# Antibody Fv design against a DUF2635 domain-containing protein

The target is a DUF2635 domain-containing protein from Gammaproteobacteria.

Target sequence: MQVIAAPGHQVPTEEDPYKYIGEAKAVDVADTSYYRRRLAAKELLIPVDQSALKEPPVDKKTRASAKQPAQESTE

Starting Fv, numbered sequentially along each chain: VH: EVQLQQSGAELVRAGSSVKMSCKASGYFSIDDVINWVKQRPGQGLEWIGYIIAHNGDTKYNEKFKGKTTLTVDKSSSTAYMQLRSLTSEDSAVYFCARDIPTTPGEMSSYWGQGTTLTVSS VL: DIQMTQTTSSLSASLGDRVTISCRASQDISNYLNWYQQKPDGTVSLLIYYASNLGSGVPSRFSGSGSGTDYSLTISNLEQEDIATYFCQQIQSTPFTFGGGTKLEIK

The two are predicted to dock like this:
Amino acid sequence: MQVIAAPGHQVPTEEDPYKYIGEAKAVDVADTSYYRRRLAAKELLIPVDQSALKEPPVDKKTRASAKQPAQESTE
Amino acid sequence: EVQLQQSGAELVRAGSSVKMSCKASGYFSIDDVINWVKQRPGQGLEWIGYIIAHNGDTKYNEKFKGKTTLTVDKSSSTAYMQLRSLTSEDSAVYFCARDIPTTPGEMSSYWGQGTTLTVSS
Amino acid sequence: DIQMTQTTSSLSASLGDRVTISCRASQDISNYLNWYQQKPDGTVSLLIYYASNLGSGVPSRFSGSGSGTDYSLTISNLEQEDIATYFCQQIQSTPFTFGGGTKLEIK
Repeated sequence: MQVIAAPGHQVPTEEDPYKYIGEAKAVDVADTSYYRRRLAAKELLIPVDQSALKEPPVDKKTRASAKQPAQESTE
Repeated sequence: EVQLQQSGAELVRAGSSVKMSCKASGYFSIDDVINWVKQRPGQGLEWIGYIIAHNGDTKYNEKFKGKTTLTVDKSSSTAYMQLRSLTSEDSAVYFCARDIPTTPGEMSSYWGQGTTLTVSS
Repeated sequence: DIQMTQTTSSLSASLGDRVTISCRASQDISNYLNWYQQKPDGTVSLLIYYASNLGSGVPSRFSGSGSGTDYSLTISNLEQEDIATYFCQQIQSTPFTFGGGTKLEIK
């Protein structure tokens, strides 16, 4: 999955805790519980680069990812 | 302030094993990396390996890979290092160091006071 | 393995002096370098991380510089508490090797 650091964050990679995912460039990472926890904490975001398929917000909403990056991850 | 408290000095016989502890104040976070470092008397520092506190993943200096086992108990916020098949070359002070490498601008590193190991023949 | 070399094993300097301690890596470590102070009582603390960033609570008379393979720690306006041994460590790749240390004494 592709992820990028939230504004004001730099997030260690799982495989090398002394290397970082920054806010300037999205990177491909494995879909692991480590990265899911970073996404849930809003330290990482899913990049929003496809705008073609937005939403009608429907059942089983996938809303959380689209909302997280917008709200509070500023320093 | 004391961030890490290491277990007391050990005097052990050659051929035996020892397990020393490194207890953090507070709880380990997802970012914590516990390093272990050897210092023989009058010598420099030698990196043994690290353990990632949240998942138990380890990296070892190949020199220590058959000698050393690193573990962590998250519930007690304690990291452990076991050394086996002890010889006089293992007599040293052993440090643990808690690294929190969150960003290039905010890395922290807190060292324990060291555990002295003396191996008698 | 990346070898770290501190060619000066001991230094003697006067209070108020400026000293520079050098550290060389056997290959490019891209500023993944820390400096540590070990006091005579054995206490170790981080001084500089990522080549040039000052550790928390570290006096501003300490500074780090360098890039590639060549790095330096500078201590300006030496004080009595600066009596210690100084180690560099690369954190570019495991094993995270240390330099041999530079012991600083004050005349």

All structures and binding changes here are computed predictions, unconfirmed by measurement.

## Round 1: VH V33W, VH Y50V and VL Q92Y

This variant's predicted grip on the target loosens, so the starting Fv remains the working design. VH V33 and VH Y50 both rest against target P17 and Y18, while VL Q92 makes a backbone hydrogen bond with target K19. The variant cannot be placed reliably, but tryptophan may crowd the site while valine leaves a gap.

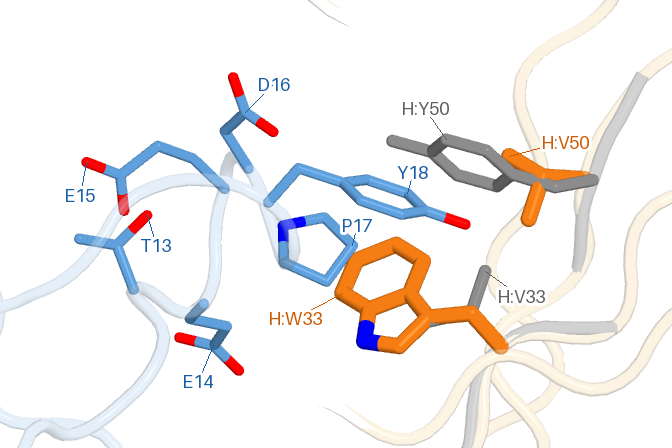
VH V33W and Y50V overlaid on the earlier pose near target P17 and Y18, with old side chains gray, new ones orange and target residues blue. Each close-up shows one of several predicted models, with close polar atoms joined by dashes; a bond that most other predictions lack is treated as absent in the text.

## Round 2: VH I30V and VH Y50D

The predicted effect on binding is strongly negative. Valine shortens the side chain touching target Y34, and aspartate replaces the ring against target P17 and Y18. No dependable pose emerges, though a charge beside those rings is plausibly the larger cost.

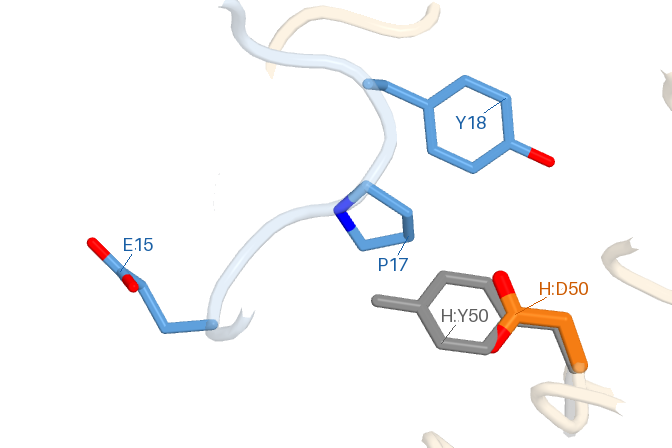
VH Y50D overlaid on the earlier pose near target E15, P17 and Y18.

## Round 3: VH D99N and VL Q92L

This pair is predicted to lower affinity. VH D99, in CDR-H3, touches and hydrogen-bonds to target Y18. The new pose is uncertain, but neutral asparagine should accept that bond less strongly, whereas leucine could in principle keep the backbone bond of VL Q92.

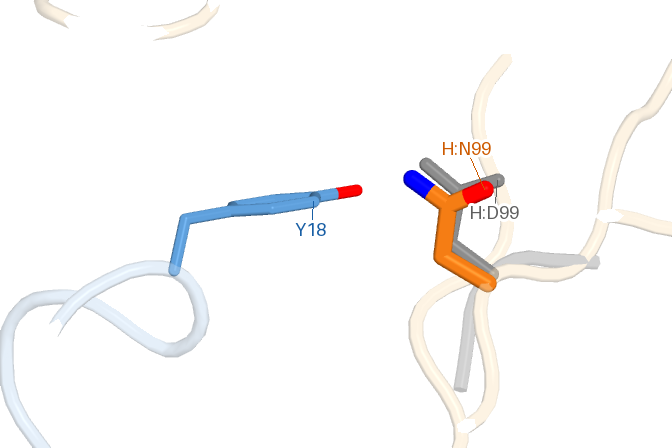
VH D99N overlaid on the earlier pose beside target Y18.

## Round 4: VH D31W, VH Y50E and VH T103M

This form is predicted to grip the target far less tightly. It gives up the salt bridge from VH D31 to target R38, puts an acid where VH Y50 meets target P17 and Y18, and alters the contact with target Q10. Without a trustworthy pose, these costs cannot be separated.

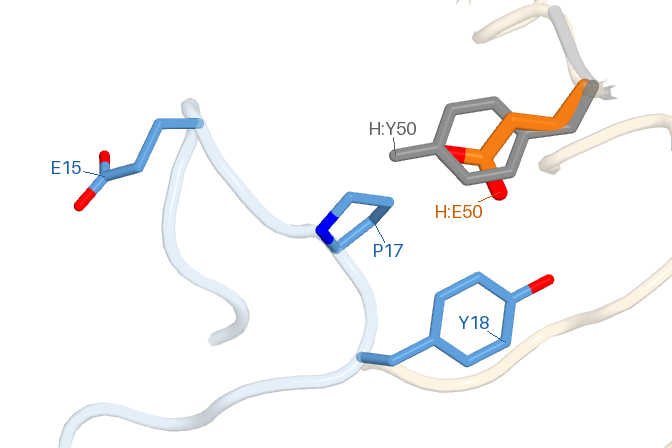
VH Y50E overlaid on the earlier pose near target E15, P17 and Y18.

## Round 5: VH I30F and VH P101Y

The modelled grip neither tightens nor loosens, and the working design stands. VH F30 keeps target Y34 and reaches R37 in the same helical region. VH Y101 trades contact with target Y18 and a backbone bond to Y20 for Q10 and P12, while VH P104 leaves target Q10 and Y20. Gains and losses appear to cancel.

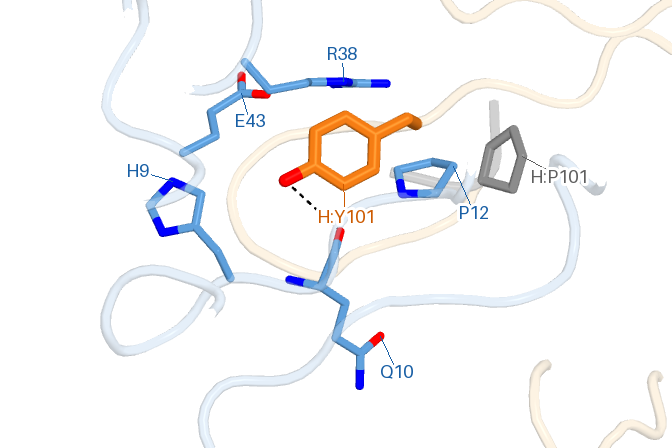
VH P101Y near target Q10 and P12, with the old binder overlaid on the new pose.

## Round 6: VH N35L, VH Y50G and VL F96Y

The computed effect on binding is strongly negative. All three original residues meet target Y18. Leucine cannot reproduce the hydrogen bond of VH N35, glycine removes a ring, and tyrosine adds a hydroxyl. Together they probably dismantle the pocket around Y18, although the pose is unresolved.

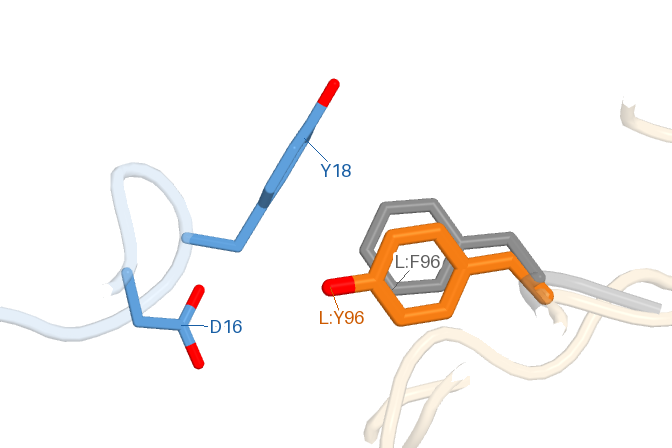
VL F96Y overlaid on the earlier pose near target D16 and Y18.

## Round 7: VH I52L and VL F96R

This variant is predicted to roughly preserve affinity and is not carried forward. VH L52 keeps the contact with target P17. VL R96 exchanges contact with target Y18 for a salt bridge to D16, but nearby target K19 may repel it and offset the gain. VH M107 picks up target Y18 as VH P101 lets go.

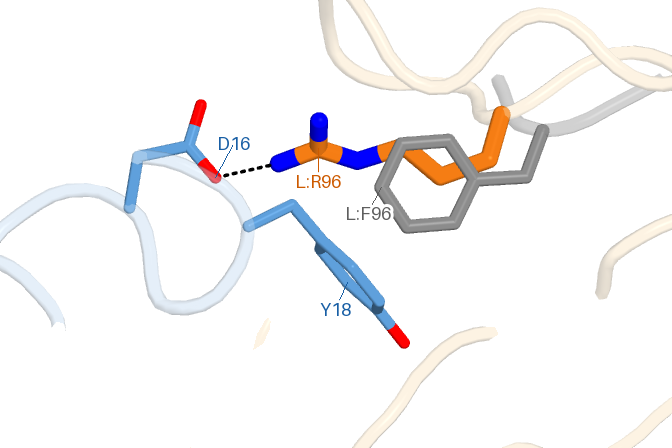
VL F96R beside target D16 and Y18.

## Round 8: VH P101L and VL Y32F

This form is predicted to grip more tightly and becomes the working design. VH L101 loses proline's backbone bond to target Y20 but covers P17 as well as Y18, a nonpolar surface suited to leucine. VL F32 keeps target K19 and adds Q71.

The pose shifts: VH P104 releases target Q10 and Y20, VH M107 reaches target Y18, and VH T103 gains a backbone-to-backbone hydrogen bond with target Q10 and contact with E43. Either mutation could drive the improvement.

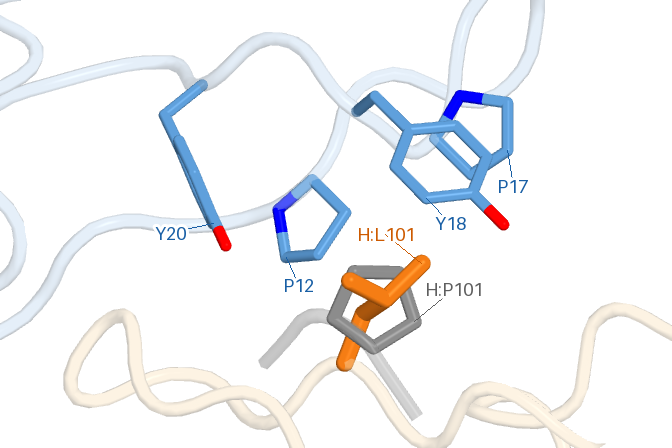
VH P101L near target P17, Y18 and Y20, with the old binder overlaid on the new pose.

## Round 9: VH Y50T and VH H54L

The predicted grip loosens sharply. Threonine replaces the ring against target P17 and Y18, and leucine replaces the histidine touching target Y34. No reliable pose is available, but the earlier VH Y50 variants suggest that losing the ring matters.

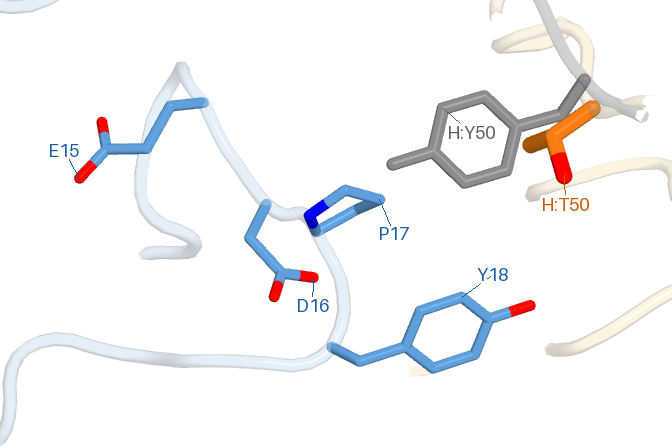
VH Y50T near target P17 and Y18.

## Round 10: VH I52L and VH H54Y

The modelled effect on binding is negative. VH L52 still touches target P17, and VH Y54 keeps target Y34 while adding contact and a hydrogen bond with R37. VL Y50 gains a bond to the target Y18 backbone but loses P69, and VL F32 loses target Q71. These contacts do not clearly explain the decline.

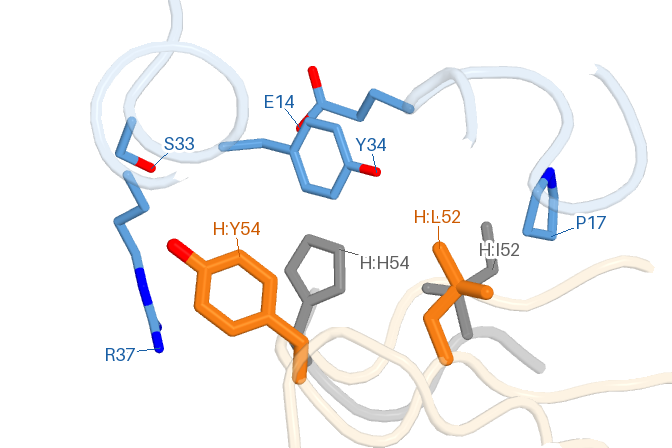
VH H54Y and I52L near target P17, Y34 and R37.

## Round 11: VH K59G and VL F32L

This pair is predicted to be affinity-lowering. Glycine removes a glancing contact with target E15, and VL L32 moves from target K19 and Q71 to P7. The shifted pose also loses the VH T103 backbone bond to target Q10, VH M107 against target Y18 and VL Y50 against target P69, which may account for the drop.

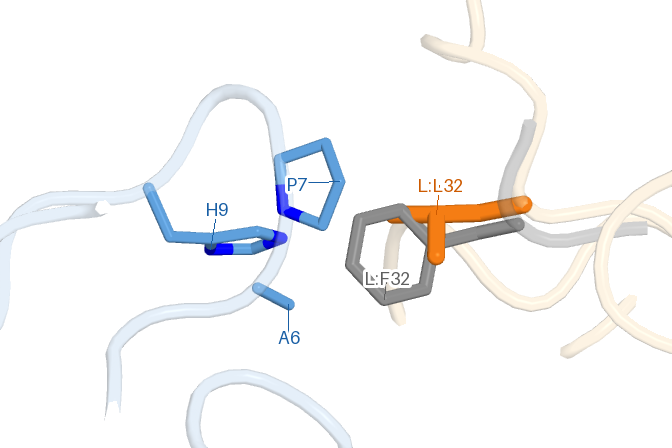
VL F32L near target P7, with the old binder overlaid on the new pose.

## Round 12: VH Y50I, VH T102S and VL F32V

This form is expected to grip far less tightly. VH T102 only grazes the target, whereas the two replaced rings lie against target P17, Y18, K19 and Q71. The pose is undetermined, but hydrophobicity alone seems insufficient to replace those flat faces.

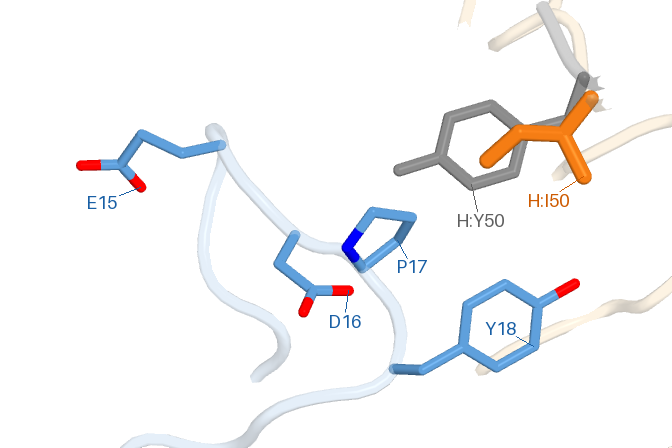
VH Y50I near target P17 and Y18.

## Round 13: VL F32Y and VL F96Q

The computed grip loosens. The restored VL Y32 touches target K19 and Y20, while polar VL Q96 only brushes target Y18. VH M107 also leaves target Y18, VH H54 leaves target Y34, and the backbone bond to target Q10 passes from VH T103 to VH G105. Thinner cover around Y18 may outweigh new contacts, including VH P104 against target H9.

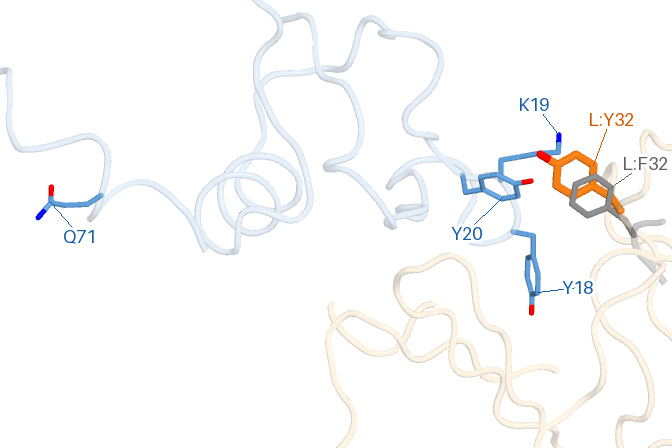
VL F32Y near target K19, Y20 and Q71.

## Round 14: VH P104L and VL Y50N

The predicted effect on binding is positive, and both mutations enter the working design. VH P104 only skims target G8 and Q10, whereas the longer leucine settles against H9. VL N50, in CDR-L2, gives up tyrosine's hydrogen bond to target Y20 and its contacts with Y20 and P69.

VL I91 gains target Y18, but VH M107 loses it, VH L101 loses target P17 and VL F32 loses target Q71. The H9 contact may help, though the contacts only partly explain the gain.

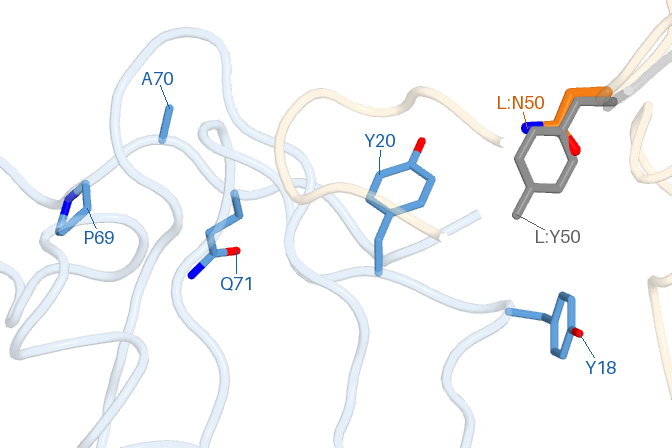
VL Y50N near target Y18, Y20 and P69.

## Round 15: VH I30L, VH D31R and VH V33P

This CDR-H1 variant is predicted to enhance affinity and becomes the working design. VH R31 swaps the salt bridge with target R38 for one with E14 and lies against Y34, despite the like charge of nearby R37. Compact VH P33 retains target P17 and Y18, while VH L30 leaves the helical region.

The pose shifts, separating VL F32 from target K19 and VL I91 from target Y18. The new charge pairing and a stiffer loop may both contribute, but neither is tested alone.

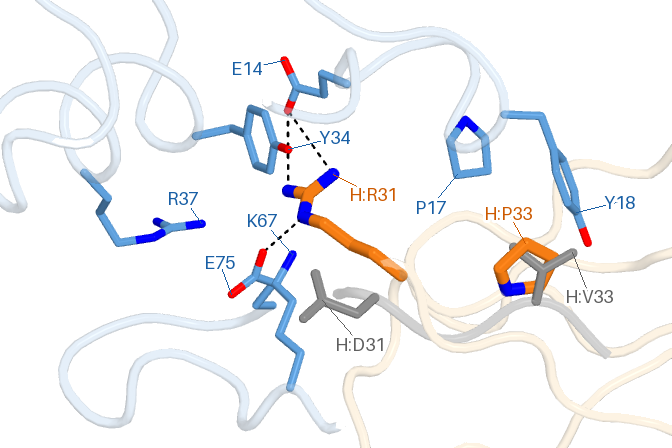
VH D31R and V33P near target E14, P17, Y18, Y34 and R37, with the old binder overlaid on the new pose.

## Round 16: VH M107E and VL F32K

This form is predicted to grip about as tightly and is not adopted. VH position 107 has no stable target contact before or after. The pose shifts, and VL K32 only brushes target Y20, where phenylalanine sat firmly. Both positions appear peripheral at this stage.

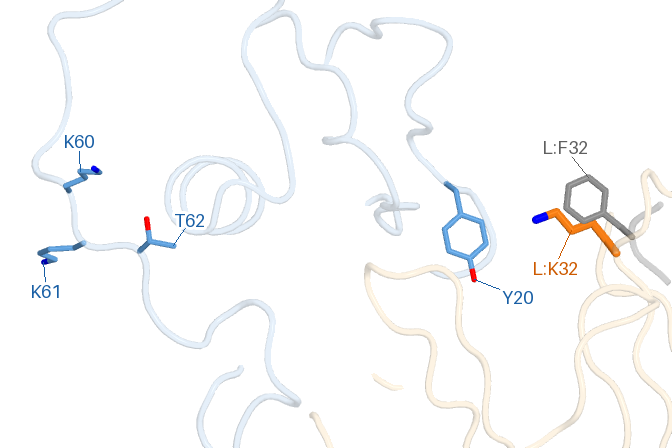
VL F32K near target Y20.

## Round 17: VH H54Y and VL I91D

The modelled grip loosens. VH position 54 loses a faint contact with target T74, and VL D91 edges up to target Y18 as the pose shifts. An acid there may be costly to bury, but VH H54Y also accompanied a decline in round 10, so the cause stays open.

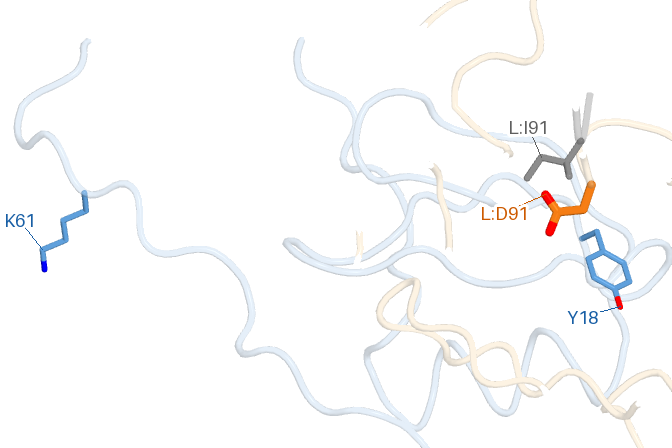
VL I91D near target Y18 and K61.

## Round 18: VH D99Y and VH G105H

The expected effect on binding is strongly negative. Tyrosine replaces the carboxylate bonded to target Y18, and histidine adds bulk where glycine grazes target Q10. The variant cannot be positioned reliably, so a lost bond and a distorted CDR-H3 are both plausible.

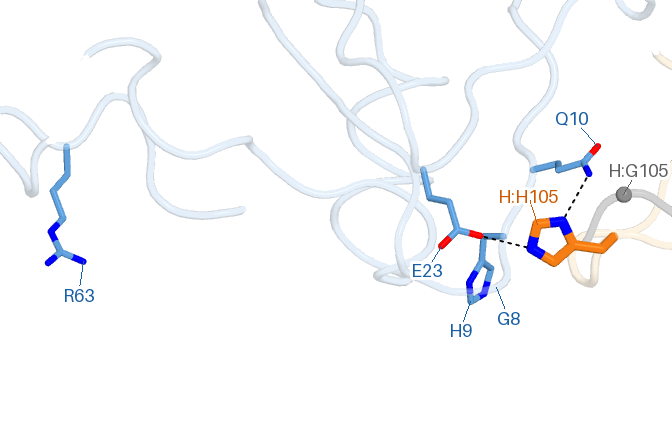
VH G105H near target H9 and Q10.

## The resulting design

The best design comes from round 15 and carries VH I30L, D31R, V33P, P101L and P104L with VL Y32F and Y50N. It is predicted to bind far better than the starting Fv, with a confidently modelled interface.

Final sequence: VH: EVQLQQSGAELVRAGSSVKMSCKASGYFSLRDPINWVKQRPGQGLEWIGYIIAHNGDTKYNEKFKGKTTLTVDKSSSTAYMQLRSLTSEDSAVYFCARDILTTLGEMSSYWGQGTTLTVSS VL: DIQMTQTTSSLSASLGDRVTISCRASQDISNFLNWYQQKPDGTVSLLIYNASNLGSGVPSRFSGSGSGTDYSLTISNLEQEDIATYFCQQIQSTPFTFGGGTKLEIK

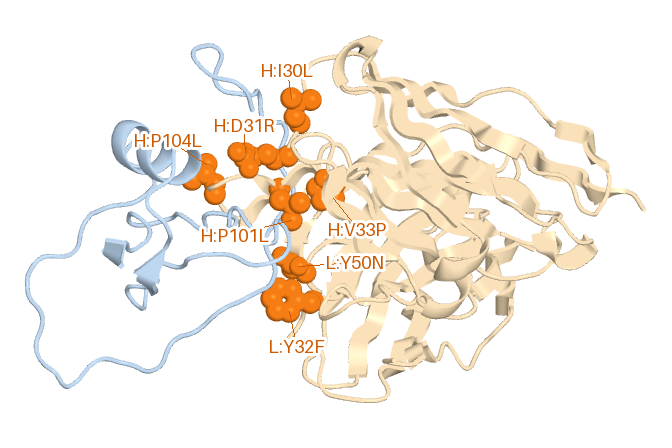
The final complex, with the target pale blue, the binder pale orange and side chains that differ from the start as orange spheres.

## What the predictions favor

The predictions center on the target loop at P17 and Y18. They favor enclosing Y18 with rings at VH Y50 and VL F96, compact VH P33 and nonpolar VH L101, while VH N35 and D99 supply hydrogen bonds. VH P33 and I52 cover target P17.

Around this core, they favor arginine at VH 31 to pair with target E14 and leucine at VH 104 against target H9. VH T103 bonds to the target Q10 backbone and to E43. VL F32 meets target Y20, though that ring looks less essential.

Above all, avoid replacing VH Y50 with small, aliphatic or acidic residues: every such variant lowers predicted binding, usually sharply. Changes at VH N35 or D99, and tyrosine at VH 54, also appear only in variants predicted to bind less well. Because mutations always come in combinations, these preferences remain inferences.